# Mutational Analysis of a Nanobody Against a GSK3-beta Interaction Protein-like Protein

The target is the GSK3-beta interaction protein-like protein from Parasitengona.

Target sequence: MVQQWFNEGAAVIADIKAHVNRMEISEKLKTNKEGVYFNLETKEAEKYCIEMSVAGFRICANSFDTIAECSNYFETIYSLLDSISTLYRQSFGNALIDKLNQIE

Starting nanobody, numbered sequentially from its first residue: QVQLQESGGGLVQAGGSLRLSCAASERTLSFEAMGWFRQGPGKEREFAAAIRLAAGITYYADSVKGRFTISRDNDKNTVYLQMNSLKPDDTAVYYCAAGPLGGPGRVSDEEFYAYWGQGTQVTVSS

Backbone model:
Amino acid sequence: MVQQWFNEGAAVIADIKAHVNRMEISEKLKTNKEGVYFNLETKEAEKYCIEMSVAGFRICANSFDTIAECSNYFETIYSLLDSISTLYRQSFGNALIDKLNQIE
Amino acid sequence: QVQLQESGGGLVQAGGSLRLSCAASERTLSFEAMGWFRQGPGKEREFAAAIRLAAGITYYADSVKGRFTISRDNDKNTVYLQMNSLKPDDTAVYYCAAGPLGGPGRVSDEEFYAYWGQGTQVTVSS
Repeated sequence: MVQQWFNEGAAVIADIKAHVNRMEISEKLKTNKEGVYFNLETKEAEKYCIEMSVAGFRICANSFDTIAECSNYFETIYSLLDSISTLYRQSFGNALIDKLNQIE
Repeated sequence: QVQLQESGGGLVQAGGSLRLSCAASERTLSFEAMGWFRQGPGKEREFAAAIRLAAGITYYADSVKGRFTISRDNDKNTVYLQMNSLKPDDTAVYYCAAGPLGGPGRVSDEEFYAYWGQGTQVTVSS
């Protein structure tokens, strides 16, 4: 259960890390059977603490390693990042265009 | 043309409370965030608080955290700043600001905001 959350957390990080400055599993907010916490820094240099659980993803603070007033849940990490980072939206769009150009 | 109208400023004794309001004239225009900046006597304008309108995510300067609360009413295209435990150092002109979708920078930076109100004076007496 805990290892499963670590594995799922690592997969999330790998999927989006090219589109953010930093995404890491929090060492201070320990992974448990209910989920995992990330420390995220967007390309805008905005910092967040994010929870992933069976309920989805939510922002728990505007700083690392912190639980404060948590947001509502997002179904995916993509929708969460779309809501807070213009540069994420641009980076994802540019990467898609680049892949389409490679197919041509 | 977007106009932001602040209200609720005034004179209050230290320890008191005020609630500022800011309404946007254009109800169909979508903003990414709205926020409050303040400029005290002889100081540069500084960030106080902001909220992302779609997700409701809030941001505060360290100097106001725990004392100020920003909230929104998207139906009225309005944001509010509840200011509690006011100190003389909170004396400033408070400006409402709105940032468009796709704007640059961070919500705590002035460059994020393309639309600005005229400001409302808050004076906190000892």

No laboratory measurement supports what follows: the structures and the binding outcomes alike are computed predictions.

## 1. Y59R

The predicted grip of the Y59R mutant on the target tightens. In the starting design, which serves as the first template, the binder's Tyr59 lies in CDR2, where it hydrogen-bonds to the target's Tyr48 and packs against Tyr48 and Asn62. Arg59 instead packs on Glu46 and Asn62, and its side chain hydrogen-bonds to the backbone of Lys47. Placing a positive charge beside the acidic Glu46 probably helps. Elsewhere, binder Ile57 now also packs on Ile84, Pro104 packs on Thr86, and the backbone of Gly103 hydrogen-bonds to Thr86. Y59R joins the template.

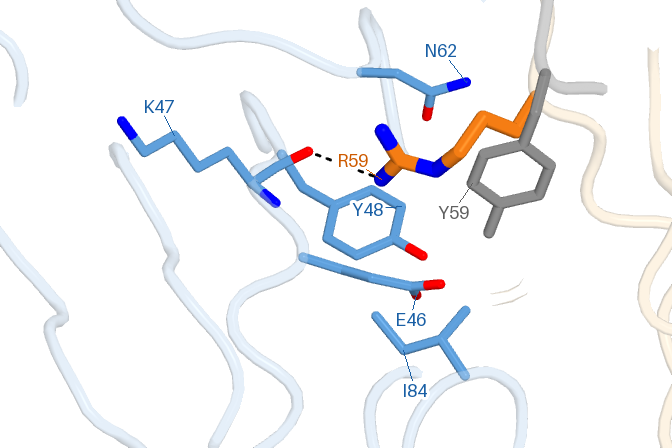
Close-up of Y59R with target residues Glu46, Lys47, Tyr48, Asn62 and Ile84; the old side chain is gray, the new one orange and the target blue. Dashes in these pictures mark polar contacts in a single prediction; the text counts only contacts that most of the models share.

## 2. R52Y and G105L

When R52Y and G105L are introduced into the template together, predicted binding to the target declines sharply. Arg52, in CDR2, forms a salt bridge with the target's Glu46, and its side chain also hydrogen-bonds to the backbone of Ile84 and packs against that residue. Gly105, in CDR3, only grazes Glu44 and Glu46. The model of the double mutant is too uncertain for its contacts to be read. Tyrosine is neutral, so it cannot replace the salt bridge, which plausibly contributes to the loss; the share due to G105L is unknown. The template is unchanged.

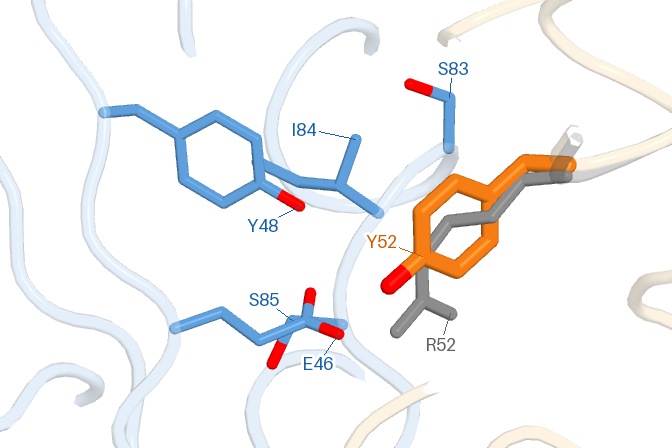
Close-up of R52Y, laid onto the template's pose, with target residues Glu46, Tyr48, Ser83, Ile84 and Ser85.

## 3. R59H, G103L and G105H

If the binder undergoes R59H, G103L and G105H, its complex with the target is predicted to form less readily. In CDR2, His59 packs on the target's Glu46, Tyr48 and Asn62 and hydrogen-bonds to Tyr48, but the arginine's bond to the Lys47 backbone is gone. In CDR3, Leu103 keeps its backbone hydrogen bond to Thr86, while His105 makes only slight contact with Glu44. Binder Ile57 also loses its packing on Ile84. These losses may explain the decline, although the three mutations cannot be separated. Arg59, Gly103 and Gly105 stay in the template.

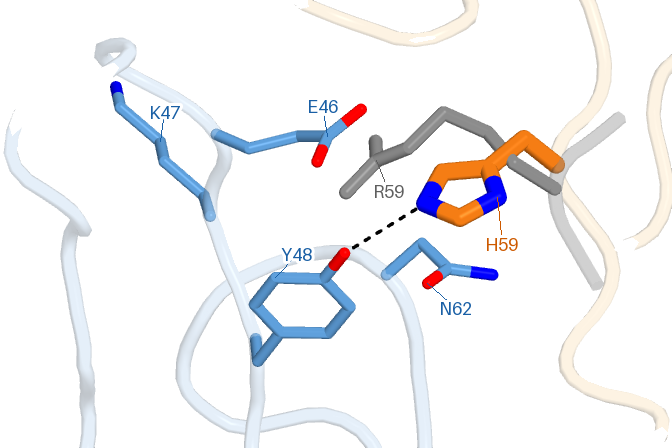
Close-up of R59H with target residues Glu46, Lys47, Tyr48 and Asn62.

## 4. R106H

The binder bearing R106H is predicted to engage the target much less tightly than the template does. Arg106 sits in CDR3 and packs against a short stretch of the target: Glu44, Ala45 and Glu46. The mutant yields no reliable pose, so there is no trustworthy set of histidine contacts to compare with the arginine's. The mutation acts alone here, so the loss belongs to it in this template, but the contacts do not reveal its cause. Arg106 is retained.

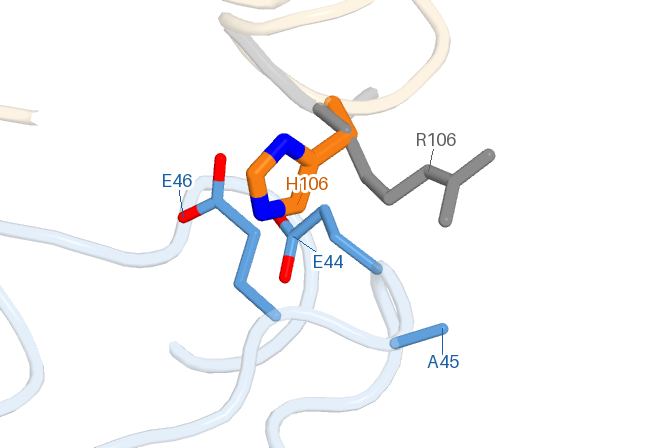
Close-up of R106H, laid onto the template's pose, with target residues Glu44, Ala45 and Glu46.

## 5. G103N

Record for G103N. Predicted outcome: large loss of affinity. Gly103, in CDR3, has no side chain to offer; its contribution is a hydrogen bond from its own backbone to the target's Thr86. The model of the Asn103 mutant is not confident enough to show whether that bond survives. Asparagine has a backbone too and could in principle make the same bond, so the contacts leave this result unexplained. Glycine remains at position 103 of the template.

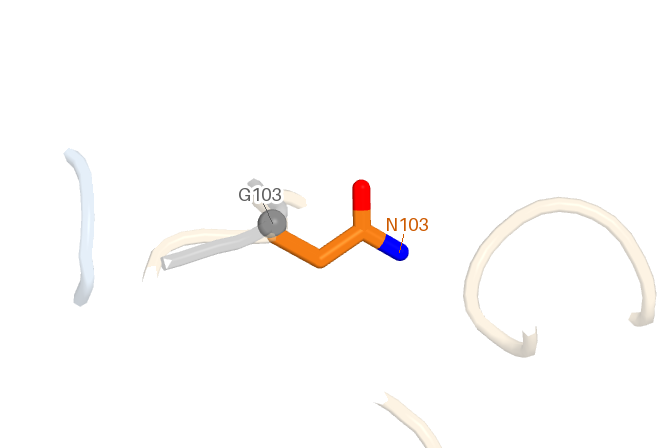
Close-up of G103N, with no target residue near enough to be drawn.

## 6. L53W, G103K and R106H

The predicted grip of the L53W, G103K and R106H mutant on the target tightens. In CDR2, neither Leu53 nor Trp53 holds a steady contact with the target. In CDR3, Lys103 keeps the backbone hydrogen bond to Thr86 that Gly103 makes, and His106 packs on Glu46 alone, giving up Glu44 and Ala45. The one contact gained is binder Ala54 packing on Ser83.

R106H fails by itself in the earlier template yet is accepted in this company, so its effect depends on context. A lysine near the target's acidic Glu44 and Glu46 may help, but no mutant isolates it. All three mutations enter the template.

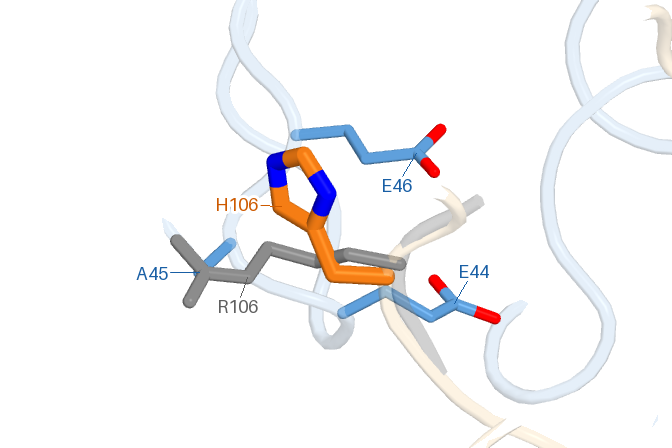
Close-up of R106H with target residues Glu44, Ala45 and Glu46.

## 7. G99A and E110L

When G99A and E110L are introduced into the template, predicted binding to the target improves. Both positions belong to CDR3, yet neither touches the target steadily, before or after the change. Ala99 adds a small methyl group, and Leu110 replaces a negative charge with a greasy side chain. Any benefit is therefore likely to be indirect, perhaps through the loop itself, but the contacts do not show how, nor which mutation matters. Both are carried forward.

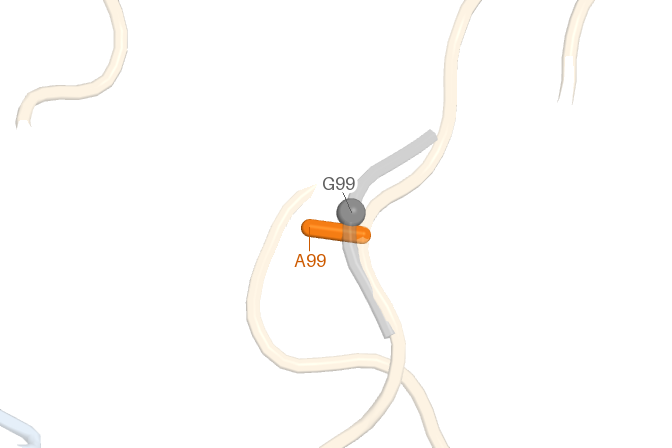
Close-up of G99A, with no target residue near enough to be drawn.

## 8. R52K and K103V

If the binder undergoes R52K and K103V, its complex with the target is predicted to form far less readily. Lys52 reproduces every listed contact of Arg52: the salt bridge with Glu46, the side-chain hydrogen bond to the Ile84 backbone and the packing on Ile84. Val103, by contrast, loses the backbone hydrogen bond and only brushes Thr86. Two other CDR2 contacts vanish as well, Ala55 on Phe74 and Ile57 on Ile84. The lost contacts fit the decline, but the pair does not show which mutation causes it. Arg52 and Lys103 stay.

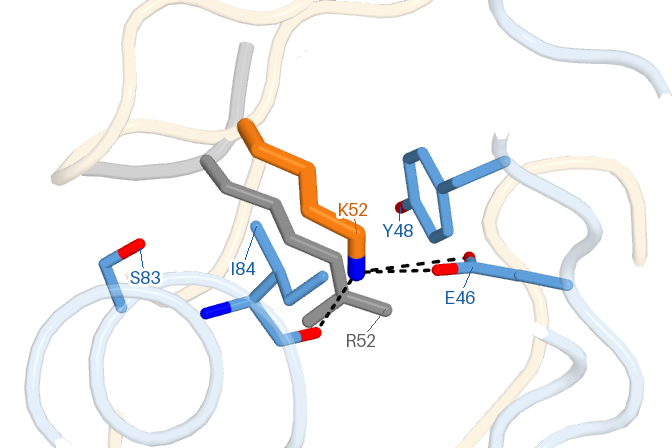
Close-up of R52K with target residues Glu46, Tyr48, Ser83 and Ile84.

## 9. A55E, R59H and G105K

The binder bearing A55E, R59H and G105K is predicted to engage the target much less tightly than the template does. Ala55 packs on the target's Phe74. Arg59 packs on Glu46 and Asn62, and in the current template its side chain hydrogen-bonds to the backbones of both Lys47 and Asn62. Gly105 lightly touches Glu44 and Glu46. None of the replacements can be placed with confidence. A charged glutamate is a poor partner for the aromatic Phe74, which may be part of the trouble, but the three effects remain entangled. The template stands.

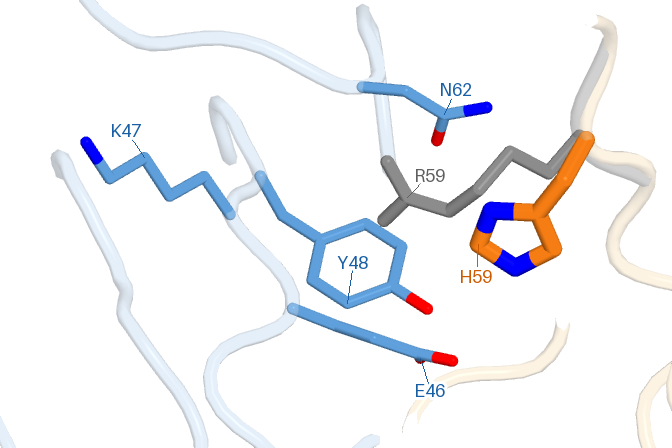
Close-up of R59H, laid onto the template's pose, with target residues Glu46, Lys47, Tyr48 and Asn62.

## 10. R59T and P104W

Record for R59T and P104W. Predicted outcome: large loss of affinity. The template's Arg59 works against Glu46, Lys47 and Asn62, while Pro104 in CDR3 packs on the target's Thr86 and Leu87. The mutant's pose is too doubtful to supply replacement contacts. Threonine is shorter than arginine and uncharged, so it probably cannot serve the acidic Glu46 as well; whether the bulky Trp104 does harm of its own is not resolved. Arg59 and Pro104 are kept.

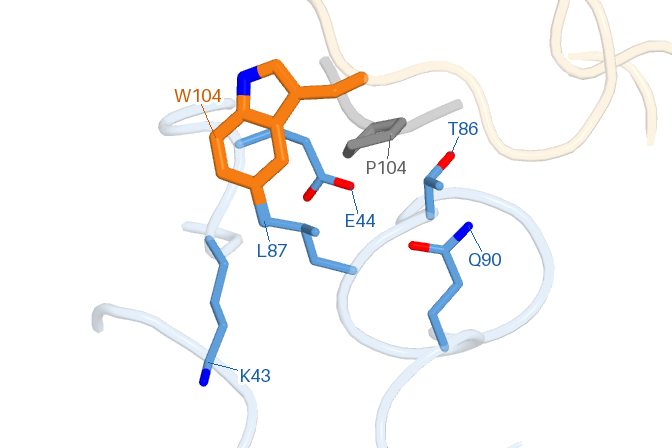
Close-up of P104W with target residues Lys43, Glu44, Thr86, Leu87 and Gln90.

## 11. I57L and G102A

The predicted grip of the I57L and G102A mutant on the target loosens greatly. Ile57, in CDR2, packs on the target's Ile59 and Ile84. Leu57 keeps Ile59 but exchanges Ile84 for Tyr48. In CDR3, Ala102 makes the same faint contacts with Thr86, Arg89 and Gln90 as Gly102. Nearby, Ala55 no longer packs on Phe74, and Arg59 loses its hydrogen bond to the Asn62 backbone. Leucine is as greasy as isoleucine but differently shaped, so fit may matter here, though G102A could also contribute. Neither mutation is adopted.

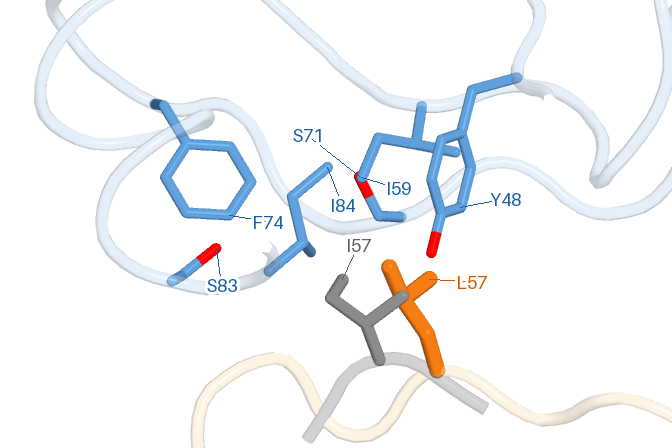
Close-up of I57L with target residues Tyr48, Ile59, Ser71, Phe74, Ser83 and Ile84.

## 12. R52F, A55I and I57M

When R52F, A55I and I57M are introduced into the template, predicted binding to the target declines sharply. All three positions lie in CDR2. Arg52 holds Glu46 and Ile84, Ala55 packs on Phe74, and Ile57 packs on Ile59 and Ile84. No dependable pose emerges for the triple mutant, so the new contacts are unknown. Phenylalanine has no charge with which to answer Glu46, a likely handicap, but the result cannot be divided among the mutations. The template keeps its original three residues.

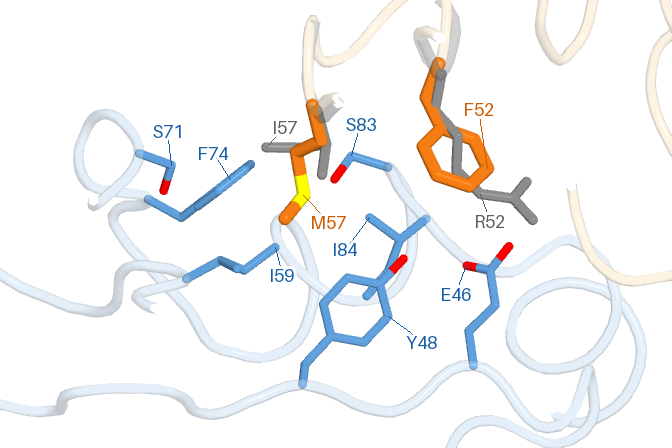
Close-up of I57M and R52F, laid onto the template's pose, with target residues Glu46, Tyr48, Ile59, Ser71, Phe74, Ser83 and Ile84.

## 13. E32K, R59I and G105A

If the binder undergoes E32K, R59I and G105A, its complex with the target is predicted to form far less readily. Glu32, in CDR1, forms a salt bridge with the target's Arg89 and hydrogen-bonds to Thr86. Arg59 has its usual contacts with Glu46, Lys47 and Asn62, and Gly105 sits lightly near Glu44 and Glu46. The mutant's contacts cannot be assigned with confidence. Lys32 would set one positive charge against another at Arg89, a plausible source of repulsion, though the other two mutations may also weigh in. All three are discarded.

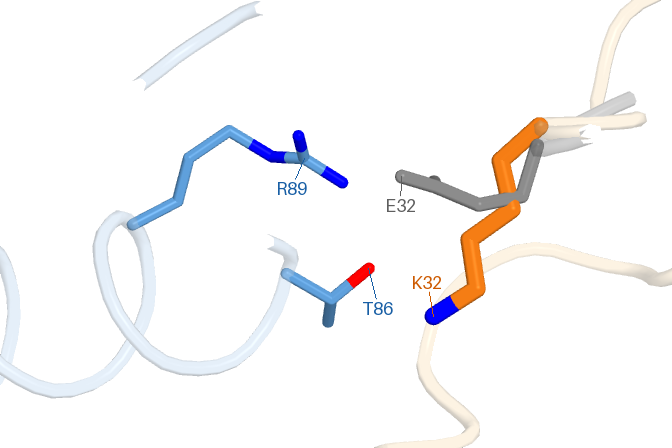
Close-up of E32K, laid onto the template's pose, with target residues Thr86 and Arg89.

## 14. R59K, G102E and P104R

The binder bearing R59K, G102E and P104R is predicted to engage the target much less tightly than the template does. Here Arg59 gives way to another positively charged residue. In CDR3, Gly102 lightly touches Thr86, Arg89 and Gln90, and Pro104 packs on Thr86 and Leu87. The modelled pose is again unreliable, so it cannot show whether Lys59 recovers any of arginine's contacts. With three mutations and no readable interface, the cause stays open. The template does not change.

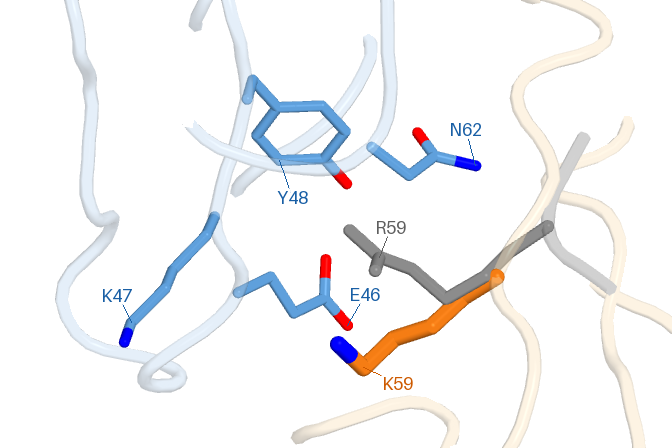
Close-up of R59K with target residues Glu46, Lys47, Tyr48 and Asn62.

## 15. R52E

Record for R52E. Predicted outcome: large loss of affinity. This single mutation reverses the charge at a central CDR2 position. Arg52 pairs with the target's Glu46 and also holds Ile84, by packing and by a side-chain hydrogen bond to its backbone. Glu52 would face Glu46 with a like charge, and repulsion is the probable reason for the loss, although the mutant has no confident pose in which to see it. Arg52 remains in the template.

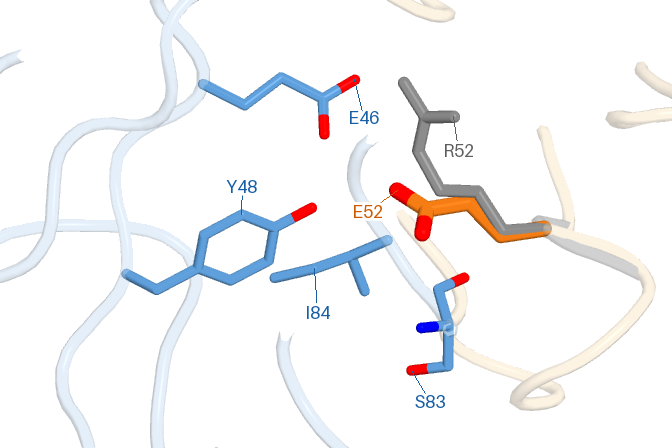
Close-up of R52E, laid onto the template's pose, with target residues Glu46, Tyr48, Ser83 and Ile84.

## 16. K103H and P104V

The predicted grip of the K103H and P104V mutant on the target loosens. The listed contacts hardly register the change: His103 keeps the backbone hydrogen bond to Thr86, and Val104 still packs on Thr86 and Leu87, just as Pro104 does. The contacts therefore do not explain the decline, and the pair does not reveal which mutation is responsible. Lys103 and Pro104 stay.

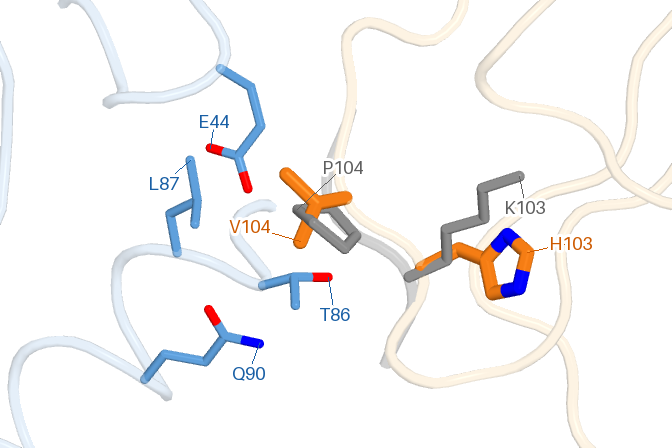
Close-up of P104V and K103H with target residues Glu44, Thr86, Leu87 and Gln90.

## 17. R52H and R59Y

When R52H and R59Y are introduced into the template, predicted binding to the target declines sharply. His52 still finds partners, hydrogen-bonding to Glu46 and Tyr48 and packing on Glu46 and Ile84, but it lacks the salt bridge and the bond to the Ile84 backbone. Tyr59, a return to the starting residue, packs only on Asn62, without arginine's hydrogen bonds to the Lys47 and Asn62 backbones. Losing two arginines near the acidic Glu46 is a likely cause, shared in unknown proportion. Both arginines are retained.

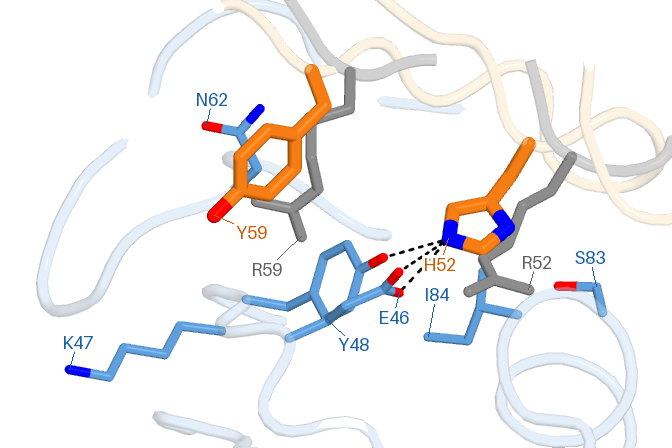
Close-up of R52H and R59Y with target residues Glu46, Lys47, Tyr48, Asn62, Ser83 and Ile84.

## 18. G102L

If the binder undergoes G102L, its complex with the target is predicted to form less readily. Gly102, in CDR3, skims the target's Thr86, Arg89 and Gln90, and Leu102 does no more, touching the same three residues just as lightly. The larger side chain thus earns no firm new contact. The loss belongs to this mutation alone, but the contacts do not say how it arises. Glycine stays.

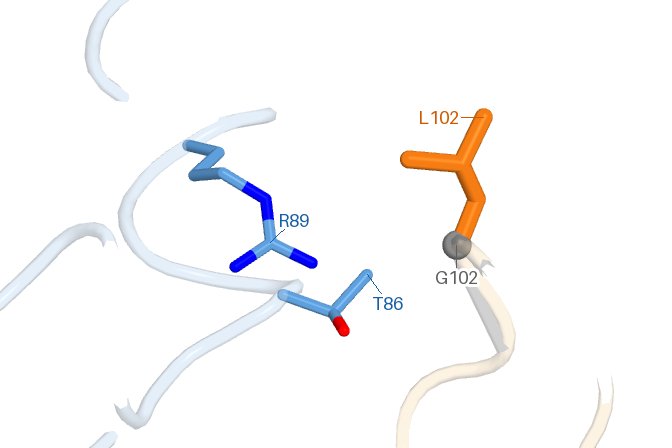
Close-up of G102L with target residues Thr86 and Arg89.

## 19. R52N, R59Y and V107I

The binder bearing R52N, R59Y and V107I is predicted to engage the target much less tightly than the template does. Asn52 loses both Glu46 and Ile84, keeping only a side-chain hydrogen bond to the Ser83 backbone. Tyr59 recovers the starting design's hydrogen bond to Tyr48 and its packing on Tyr48 and Asn62. In CDR3, Ile107 preserves the backbone hydrogen bond to Glu46 and adds packing there, and His106 gains a hydrogen bond to Glu46. Yet Ala55 leaves Phe74 and Ile57 leaves Ile84. The new contacts evidently do not compensate, and the missing charge of Arg52 is a plausible reason. None of the mutations is kept.

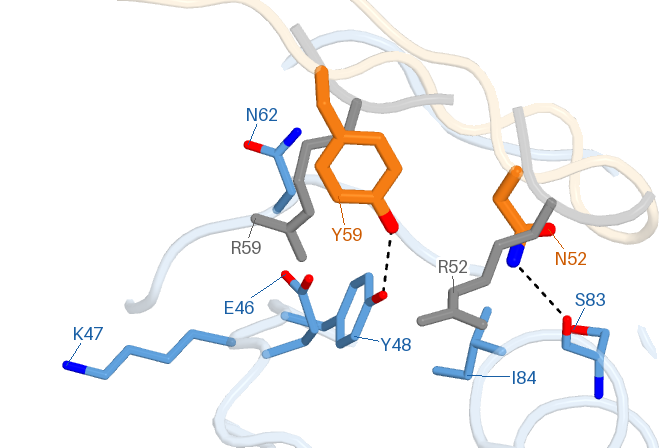
Close-up of R59Y and R52N with target residues Glu46, Lys47, Tyr48, Asn62, Ser83 and Ile84.

## The Best Design

The template left standing is the best design overall. It carries Y59R, L53W, G103K, R106H, G99A and E110L, and its predicted binding is far better than that of the starting nanobody.

Final sequence: QVQLQESGGGLVQAGGSLRLSCAASERTLSFEAMGWFRQGPGKEREFAAAIRWAAGITRYADSVKGRFTISRDNDKNTVYLQMNSLKPDDTAVYYCAAAPLGKPGHVSDLEFYAYWGQGTQVTVSS

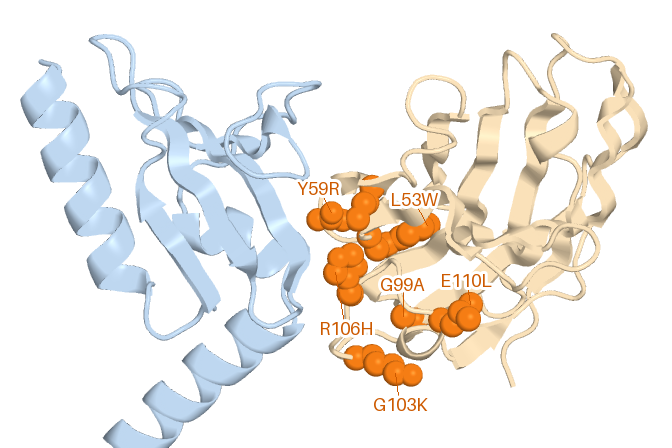
The whole final complex, with the target pale blue, the binder pale orange and the side chains that differ from the start shown as orange spheres.

## What This Target Wants from a Binder

The predictions favor a binder that meets the target's acidic Glu46 with positive charge from CDR2. Position 52 calls for arginine: every replacement tried coincides with a large predicted loss, and glutamate fails on its own. Lysine copies arginine's contacts but was tried only beside K103V, so its own merit is unsettled. Position 59 also favors arginine, which improves on tyrosine when tested alone; the later replacements all lose, but always in company.

Around this charged center, the predictions favor small or greasy residues that fit closely: Ala55 against Phe74, and Ile57 against Ile59 and Ile84. Changes at either position accompany large losses, though never in isolation. Glu32 suits Arg89, and a positive residue there is best avoided. Thr58, whose backbone hydrogen-bonds to Asn62, is untested.

In CDR3, position 103 should keep its backbone hydrogen bond to Thr86, but that bond is not sufficient, since some weaker mutants retain it. Lysine is the favored residue there as part of a successful group, while asparagine alone is harmful in the earlier template. Pro104 is worth keeping against Thr86 and Leu87, as is Val107, whose backbone bonds to Glu46. Gly102 is best left small, because leucine alone weakens predicted binding, and no change at Gly105 appears in a successful mutant. Histidine at 106 is favored only in the right context.

Finally, contacts are a guide, not a verdict. G99A and E110L accompany an improvement without touching the target, and some mutants lose ground with their listed contacts intact. The predictions favor protecting the arginine pair first, then testing changes singly wherever a group leaves the cause in doubt.